Scientist: The target is the hydrogenase maturation nickel metallochaperone HypA, from Thermoplasmata.

Target sequence: MYRIPKEEEIRGVLYKVLRRHGSFSSLSKLRHAILEELKKINEEYTVSIKRTRIIAARAGFVKVDVKKKHGKKKFEKCPVCGGKLREIKNLSLLGKEVVVGYKCELCKYKGKIYEVPVRYSFHLTK

Starting minibinder: NEYYDFYELEAIEELEAVIKEFPNKSREKIYQVFYDMTEGEISEKVIKKAFEILDEFMKEKNQ

This is the structural model for those sequences.
Amino acid sequence: MYRIPKEEEIRGVLYKVLRRHGSFSSLSKLRHAILEELKKINEEYTVSIKRTRIIAARAGFVKVDVKKKHGKKKFEKCPVCGGKLREIKNLSLLGKEVVVGYKCELCKYKGKIYEVPVRYSFHLTK
Amino acid sequence: NEYYDFYELEAIEELEAVIKEFPNKSREKIYQVFYDMTEGEISEKVIKKAFEILDEFMKEKNQ
């Protein structure tokens, strides 16, 4: 049997592990630390990688740094927080507007149309 | 096609995490947890890969 904790509970544990460790160099390491703390509360608790990323990215006390690489990628939602993306446009040499990237309406994510995230790091902010 | 986009790679990682967390559960149970963790937002390519990963895991488990 497994149970999925409410977002509020995950956010509380998130703050606790970030305060203890200061930062996490990957989403996998962050999730593992959160999962260990959640299981002290209830052994049946689990949390997805996706929920970990979204909750951390939307928490007011977390700075998320994103390493990107070249890749052709269509994003329908922000790859950090799952929020809505807006197009960033610029003028081409032909004088037409072209999409050069996307930025998130909810978090600070911003990326070029040929960039994809490959690693996240998470830092406590005061 | 072995190329996976960002969301597809995350879903594959999710399955591997579920296997690690529930290694003694049946193939069907592991897939059910995986489906719940991805909230059903998985491409046909990822579904096919998930079955391949699960089949390989079950083969190793029975050895």

Colleague: All the structures and binding outcomes here are computed predictions, not measurements.

Scientist: Should the binder's K25->Y be considered a gain-of-binding mutant?

Colleague: Yes, it is predicted to gain binding. In a binder loop, K25 only grazes the target's M1, whereas Y25 hydrogen bonds to the M1 backbone. The stiffer aromatic side chain may sit better against the target's N-terminus than a flexible lysine does. This mutant becomes the best design so far.

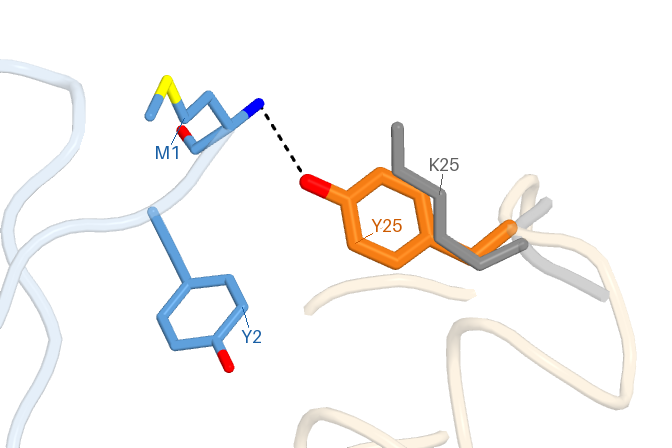
K25->Y is shown near target M1 and Y2, with the old side chain gray, the new one orange and the target's residues blue. Each close-up shows one of several predicted models, with close polar atoms joined by dashes; a bond that most other predictions lack is treated as absent in the text.

Scientist: How would binding shift if that design took on F51->D?

Colleague: In the predictions it hardly shifts, so F51 stays. Neither side chain has a lasting contact with the target from this spot in the binder's third helix. The bond from binder Y25 to target M1 disappears at no evident cost, which suggests that this particular bond is not the whole reason tyrosine helps.

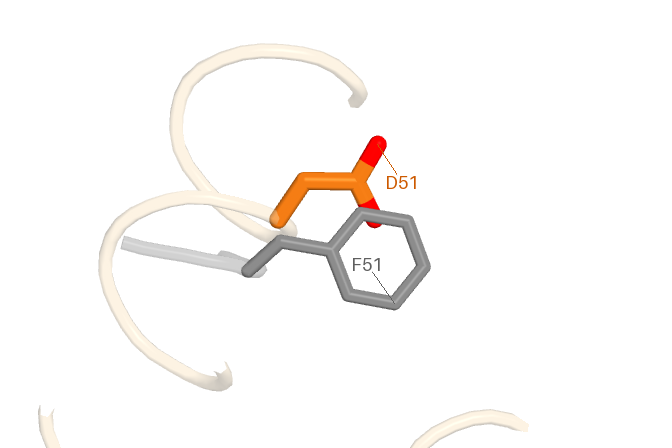
F51->D is shown, with no target residue close enough to draw.

Scientist: With E10->D, is binding tightened or loosened?

Colleague: Greatly loosened, by the look of the prediction, and E10 is kept. From the binder's first helix, it forms a salt bridge with target R53 and rests against target I49 and K50. Aspartate keeps the bridge but loses the packing. Its charge is the same, so glutamate's extra methylene seems to be what matters.

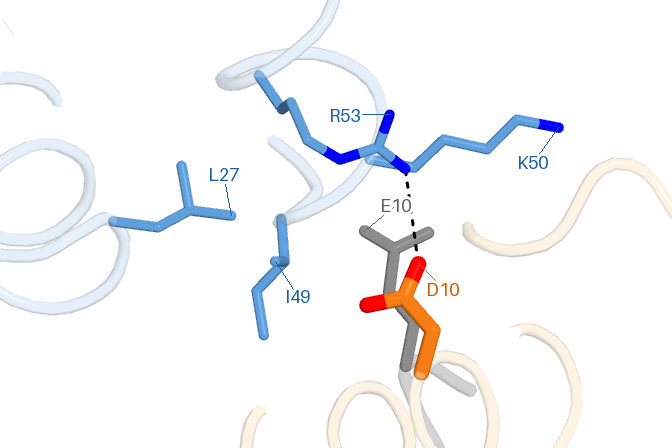
E10->D is shown with target L27, I49, K50 and R53.

Scientist: Does E16->K count as a gain of binding?

Colleague: No, predicted binding is about level with the best design so far, and the change is left out. Position 16 is also in the binder's first helix, but neither residue there engages the target steadily, which may be why reversing the charge is tolerated. Binder Y25 again loses its bond to target M1.

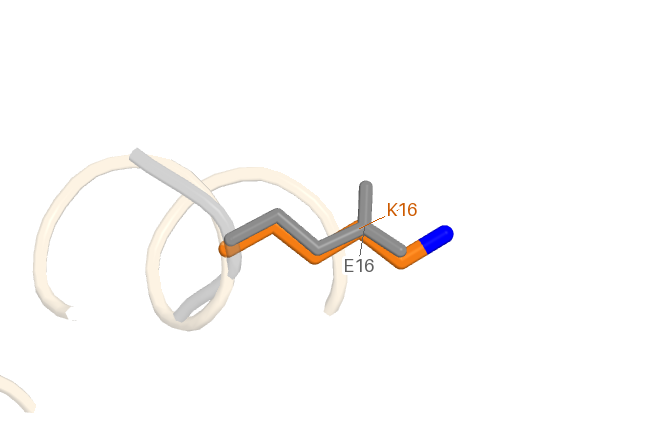
E16->K is shown, with no target residue within drawing range.

Scientist: What would happen to binding if the binder took on E21->K?

Colleague: It is expected to weaken sharply, so E21 remains. This first-helix glutamate makes salt bridges with the target's R31 and K39 and a hydrogen bond to its T46. The mutant cannot be placed reliably on the target, so its contacts are unknown. A likely cause is that lysine brings positive charge to an already positive patch.

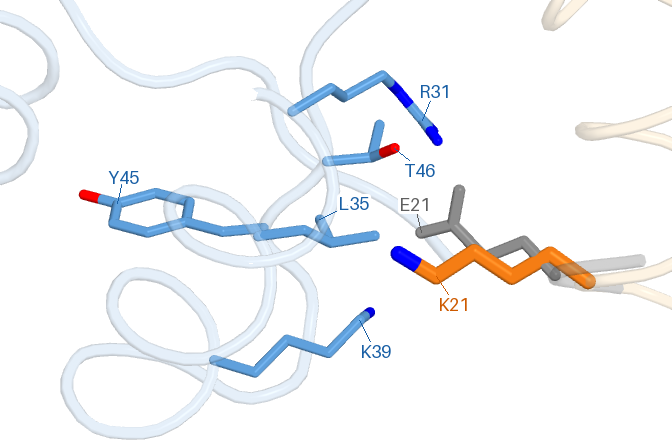
E21->K is overlaid on the earlier design's pose, beside target R31, L35, K39, Y45 and T46.

Scientist: Does E14->Y tighten binding or loosen it?

Colleague: It loosens predicted binding a great deal and is dropped. E14, midway along the binder's first helix, lies against target S48 and I49 and hydrogen bonds to the I49 backbone. No trustworthy bound arrangement emerges with tyrosine. A carboxylate is well suited to accepting bonds from backbone NH groups, and a bulky, neutral ring probably cannot take over that job.

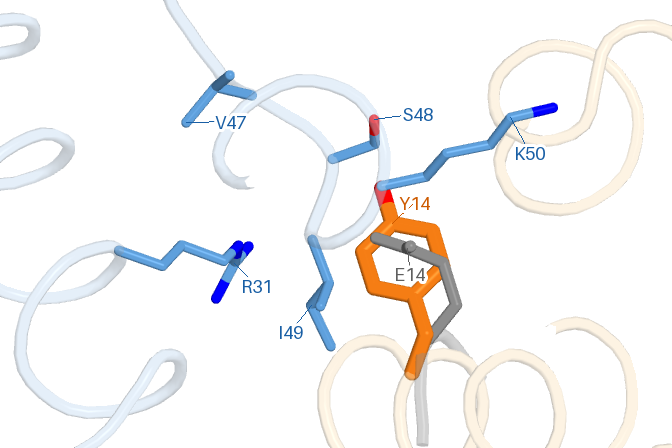
E14->Y is superimposed on the earlier design's pose, with target R31, V47, S48, I49 and K50.

Scientist: Should Y7->W be considered a gain-of-binding mutant?

Colleague: Yes, it gains binding in the model. Y7, early in the binder's first helix, touches target F75 and hydrogen bonds to the backbone of target K77. Tryptophan gives up that bond but spreads across the target's F75, K77 and P79, while binder F6 loses contact with target Y120. The broader ring surface appears to outweigh both losses. W7 joins Y25 in the best design so far.

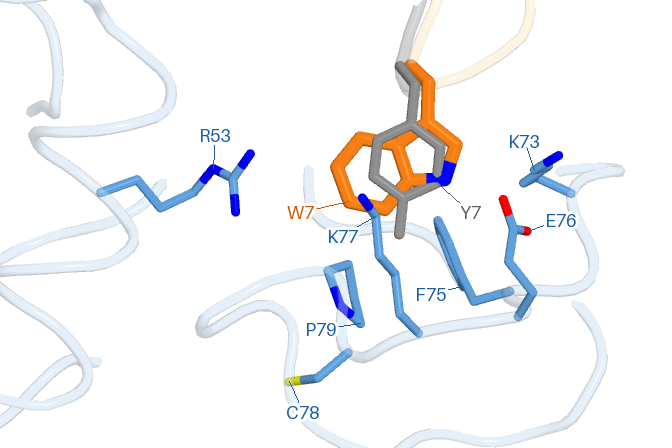
Y7->W is shown with target R53, K73 and the stretch from F75 to P79.

Scientist: How would binding shift with M37->H added?

Colleague: It would probably strengthen, according to the prediction. M37, in the binder's second helix, nestles against target I4, T46 and S48. Histidine trades I4 for V47, keeps the other contacts and adds a hydrogen bond to T46. A ring that can both pack and hydrogen bond plausibly suits this partly polar loop.

Elsewhere, binder W7 now meets target C78, binder Q32 meets target Y2, and binder D36 meets target I4, all of which may contribute. H37 is carried forward with W7 and Y25.

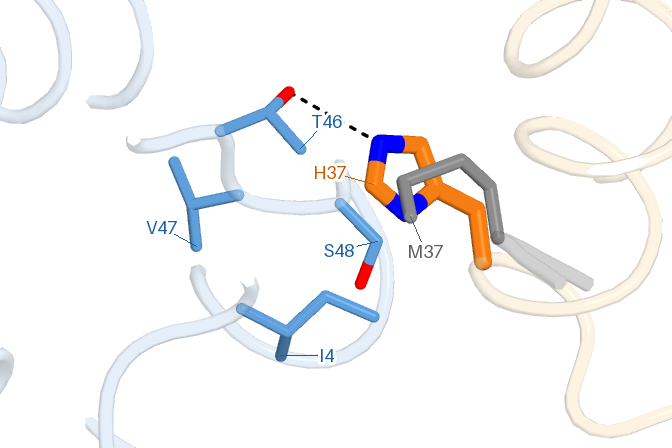
M37->H is shown with target I4, T46, V47 and S48.

Scientist: With E41->I, is binding tightened or loosened?

Colleague: Seemingly neither, as computed, so E41 stays. This binder loop residue forms a salt bridge with target K50, while isoleucine finds no stable partner. Meanwhile, binder F6 picks up contacts with target K73 and V116. Those may compensate, or the bridge may be dispensable because binder E39 also pairs with K50.

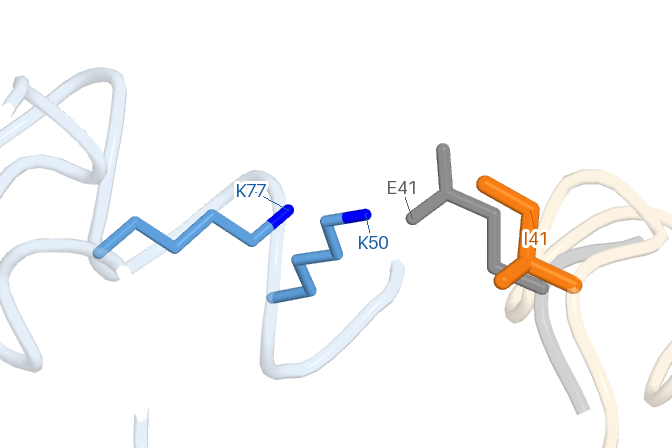
E41->I is shown with target K50 and K77.

Scientist: Is E21->L a gain-of-binding mutant?

Colleague: No, it suffers a large predicted loss and is set aside. In the best design so far, E21 touches target L35 as well as bonding with target R31, K39 and T46. The leucine mutant has no dependable placement. Leucine could in principle pack beside L35, but it offers neither charge nor hydrogen bonding, which this site seems to value more.

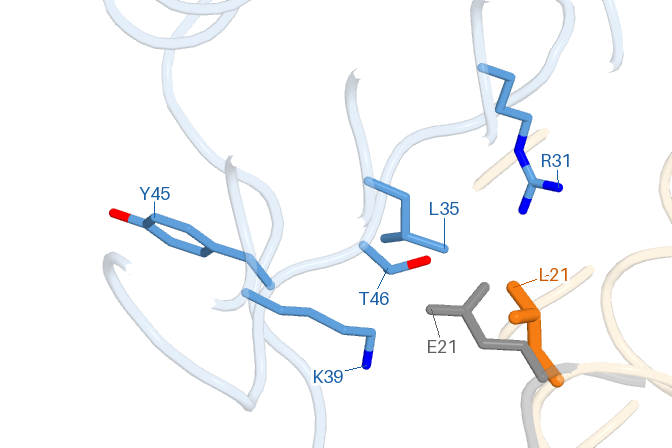
E21->L is shown with target R31, L35, K39, Y45 and T46.

Scientist: How would binding respond if the binder took on F6->D?

Colleague: Modelled binding becomes far weaker, so F6 is retained. At the start of the binder's first helix, its ring sits against target F75, P79 and P117. Aspartate replaces all that with a salt bridge to target K73, apparently a poor trade for covering a nonpolar patch.

The effects spread, too. Binder W7 leaves target K77 and C78 and gains R53, binder D36 loses target I4, and binder E10 gains target I49.

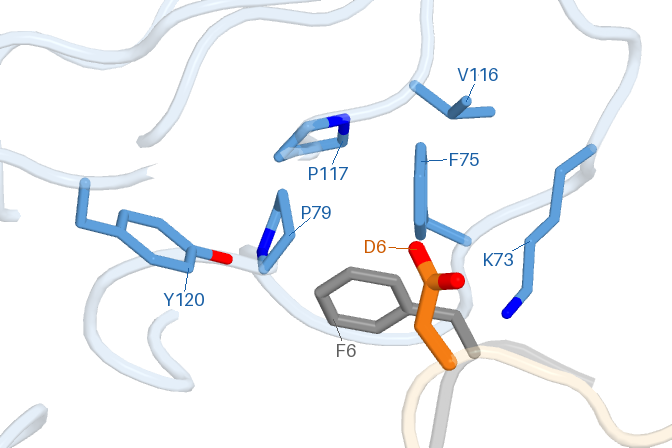
F6->D is shown with target K73, F75, P79, V116, P117 and Y120.

Scientist: Is binding tighter or looser with E14->L?

Colleague: Much looser, the prediction says, and the change is discarded. Binder E14 now hydrogen bonds to the backbones of both I49 and K50 on the target, while lying against S48 and I49. How the mutant would sit is uncertain. Leucine is close to glutamate in size but its side chain cannot accept hydrogen bonds, so filling the space is probably not enough.

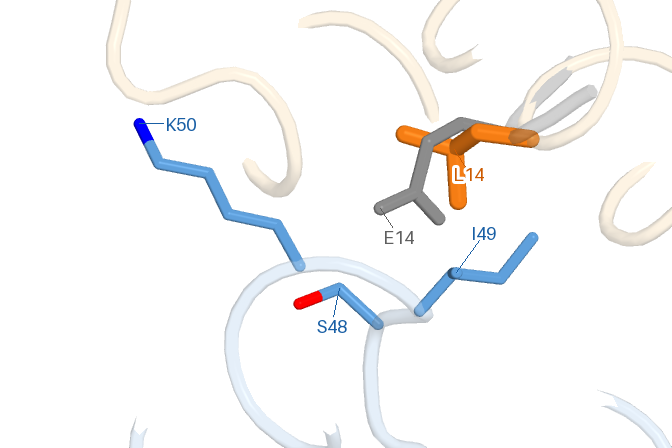
E14->L is laid onto the earlier design's pose, beside target S48, I49 and K50.

Scientist: Should E14->R be considered a gain of binding?

Colleague: No, predicted binding falls steeply, and E14 stays. Again there is no reliable bound structure to inspect. Target I49 and K50 begin a helix, where exposed backbone NH groups favor a negatively charged acceptor, and arginine is a positive donor. Losing the carboxylate would account for tyrosine, leucine and arginine alike.

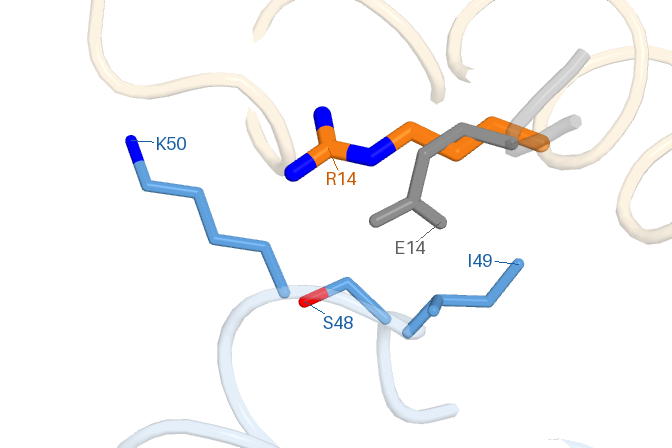
E14->R is overlaid on the earlier design's pose, with target S48, I49 and K50.

Scientist: Which way would binding move with E21->Y?

Colleague: It is expected to weaken greatly, so the change is not kept. Tyrosine still touches target L35 and hydrogen bonds to target H32, but the links to R31, K39 and T46 are gone. As with lysine and leucine, the missing negative charge is the likely problem.

The other end of the helix shifts as well. Binder F6 exchanges target F75 and P79 for Y120, binder W7 exchanges target K77 for K73, and binder E10 gains target I49.

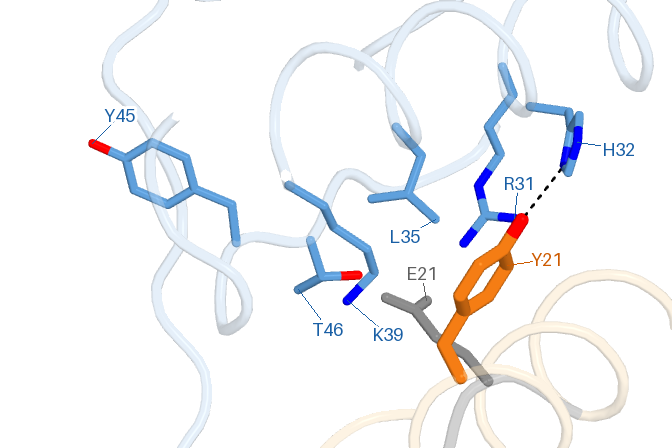
E21->Y is shown with target R31, H32, L35, K39, Y45 and T46.

Scientist: With K29->E, is binding tightened or loosened?

Colleague: Neither, by the look of the model, and K29 remains. From the binder's second helix, the lysine merely brushes target M1, and glutamate makes no persistent contact, so there seems to be little at stake. Binder W7 loses its contact with target C78 without a clear penalty.

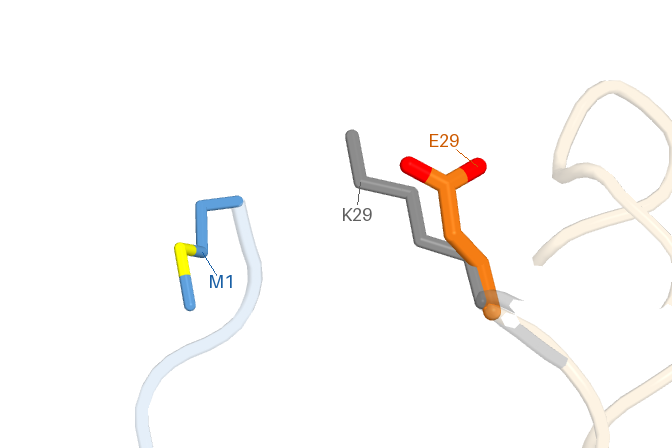
K29->E is shown with target M1.

Scientist: Does D36->W qualify as a gain-of-binding mutant?

Colleague: No, it is predicted to lose binding, though less severely than the E14 mutants. D36, in the binder's second helix, hydrogen bonds to target Y2 and touches both Y2 and I4. Tryptophan holds on to I4 alone, and binder Q32 also parts from Y2. The extra bulk seems to disrupt the fit around that target tyrosine, so D36 is kept.

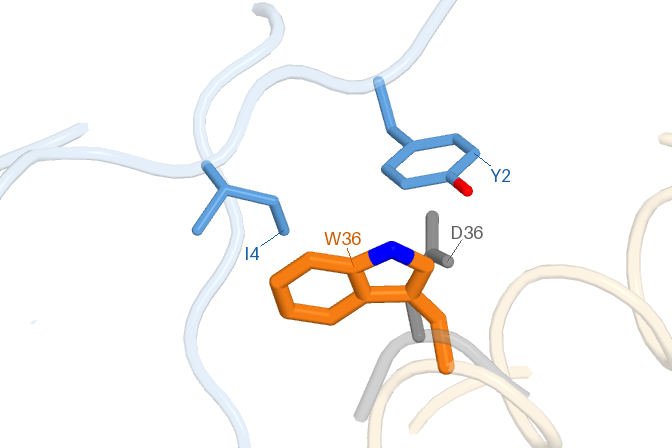
D36->W is shown with target Y2 and I4.

Scientist: How would binding shift if the binder took on E21->D?

Colleague: Predicted binding stays about the same, and the best design so far keeps E21. Aspartate preserves the salt bridge to target R31 but gives up K39, L35 and T46. Binder W7 also loses target C78, and binder H37 loses target V47. Since lysine, leucine and tyrosine all fare far worse, a negative charge near R31 looks like the essential feature.

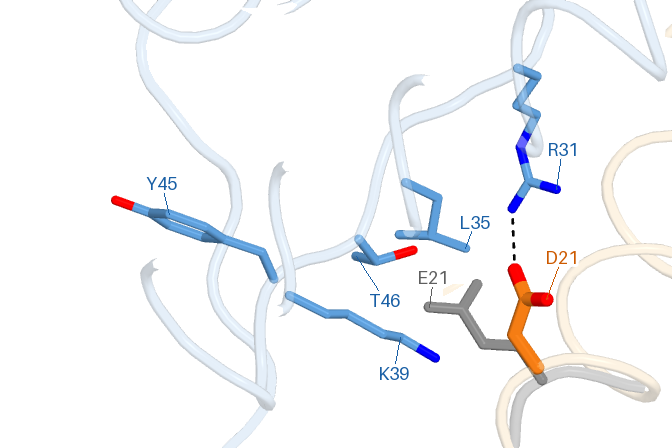
E21->D is shown with target R31, L35, K39, Y45 and T46.

Scientist: Which design comes out best overall?

Colleague: The one with Y7->W + K25->Y + M37->H. It is predicted to bind far better than the starting design, and its interface is modelled with confidence.

Final sequence: NEYYDFWELEAIEELEAVIKEFPNYSREKIYQVFYDHTEGEISEKVIKKAFEILDEFMKEKNQ

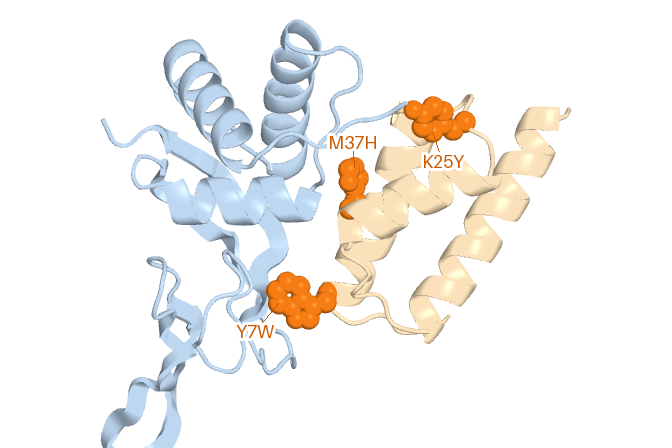
The whole final complex is shown with the target pale blue, the binder pale orange and the side chains that differ from the start as orange spheres.

Scientist: So what does this target want from a binder?

Colleague: The predictions favor well-placed acids along the binder's first helix. E14 bonds to the backbone of target I49 and K50. E10 pairs with target R53 and seems to need its full length for packing. Position 21 needs a negative charge for target R31, and either glutamate or aspartate serves.

They also favor aromatic rings at binder positions 6 and 7, against the target patch around F75 and P79, with tryptophan preferred to tyrosine at 7. Binder H37 supplies packing and a hydrogen bond at target T46. Around target Y2, binder D36 and Y25 make hydrogen bonds, the latter now to the Y2 backbone, while binder F22, Q32 and V33 add packing that no mutant here probes directly.

The changes at binder positions 16, 29, 41 and 51 make little predicted difference. What the predictions warn against is removing the acid at 14 or 21, shortening it at 10, replacing the ring at 6 with an acid, or putting a bulky ring at 36.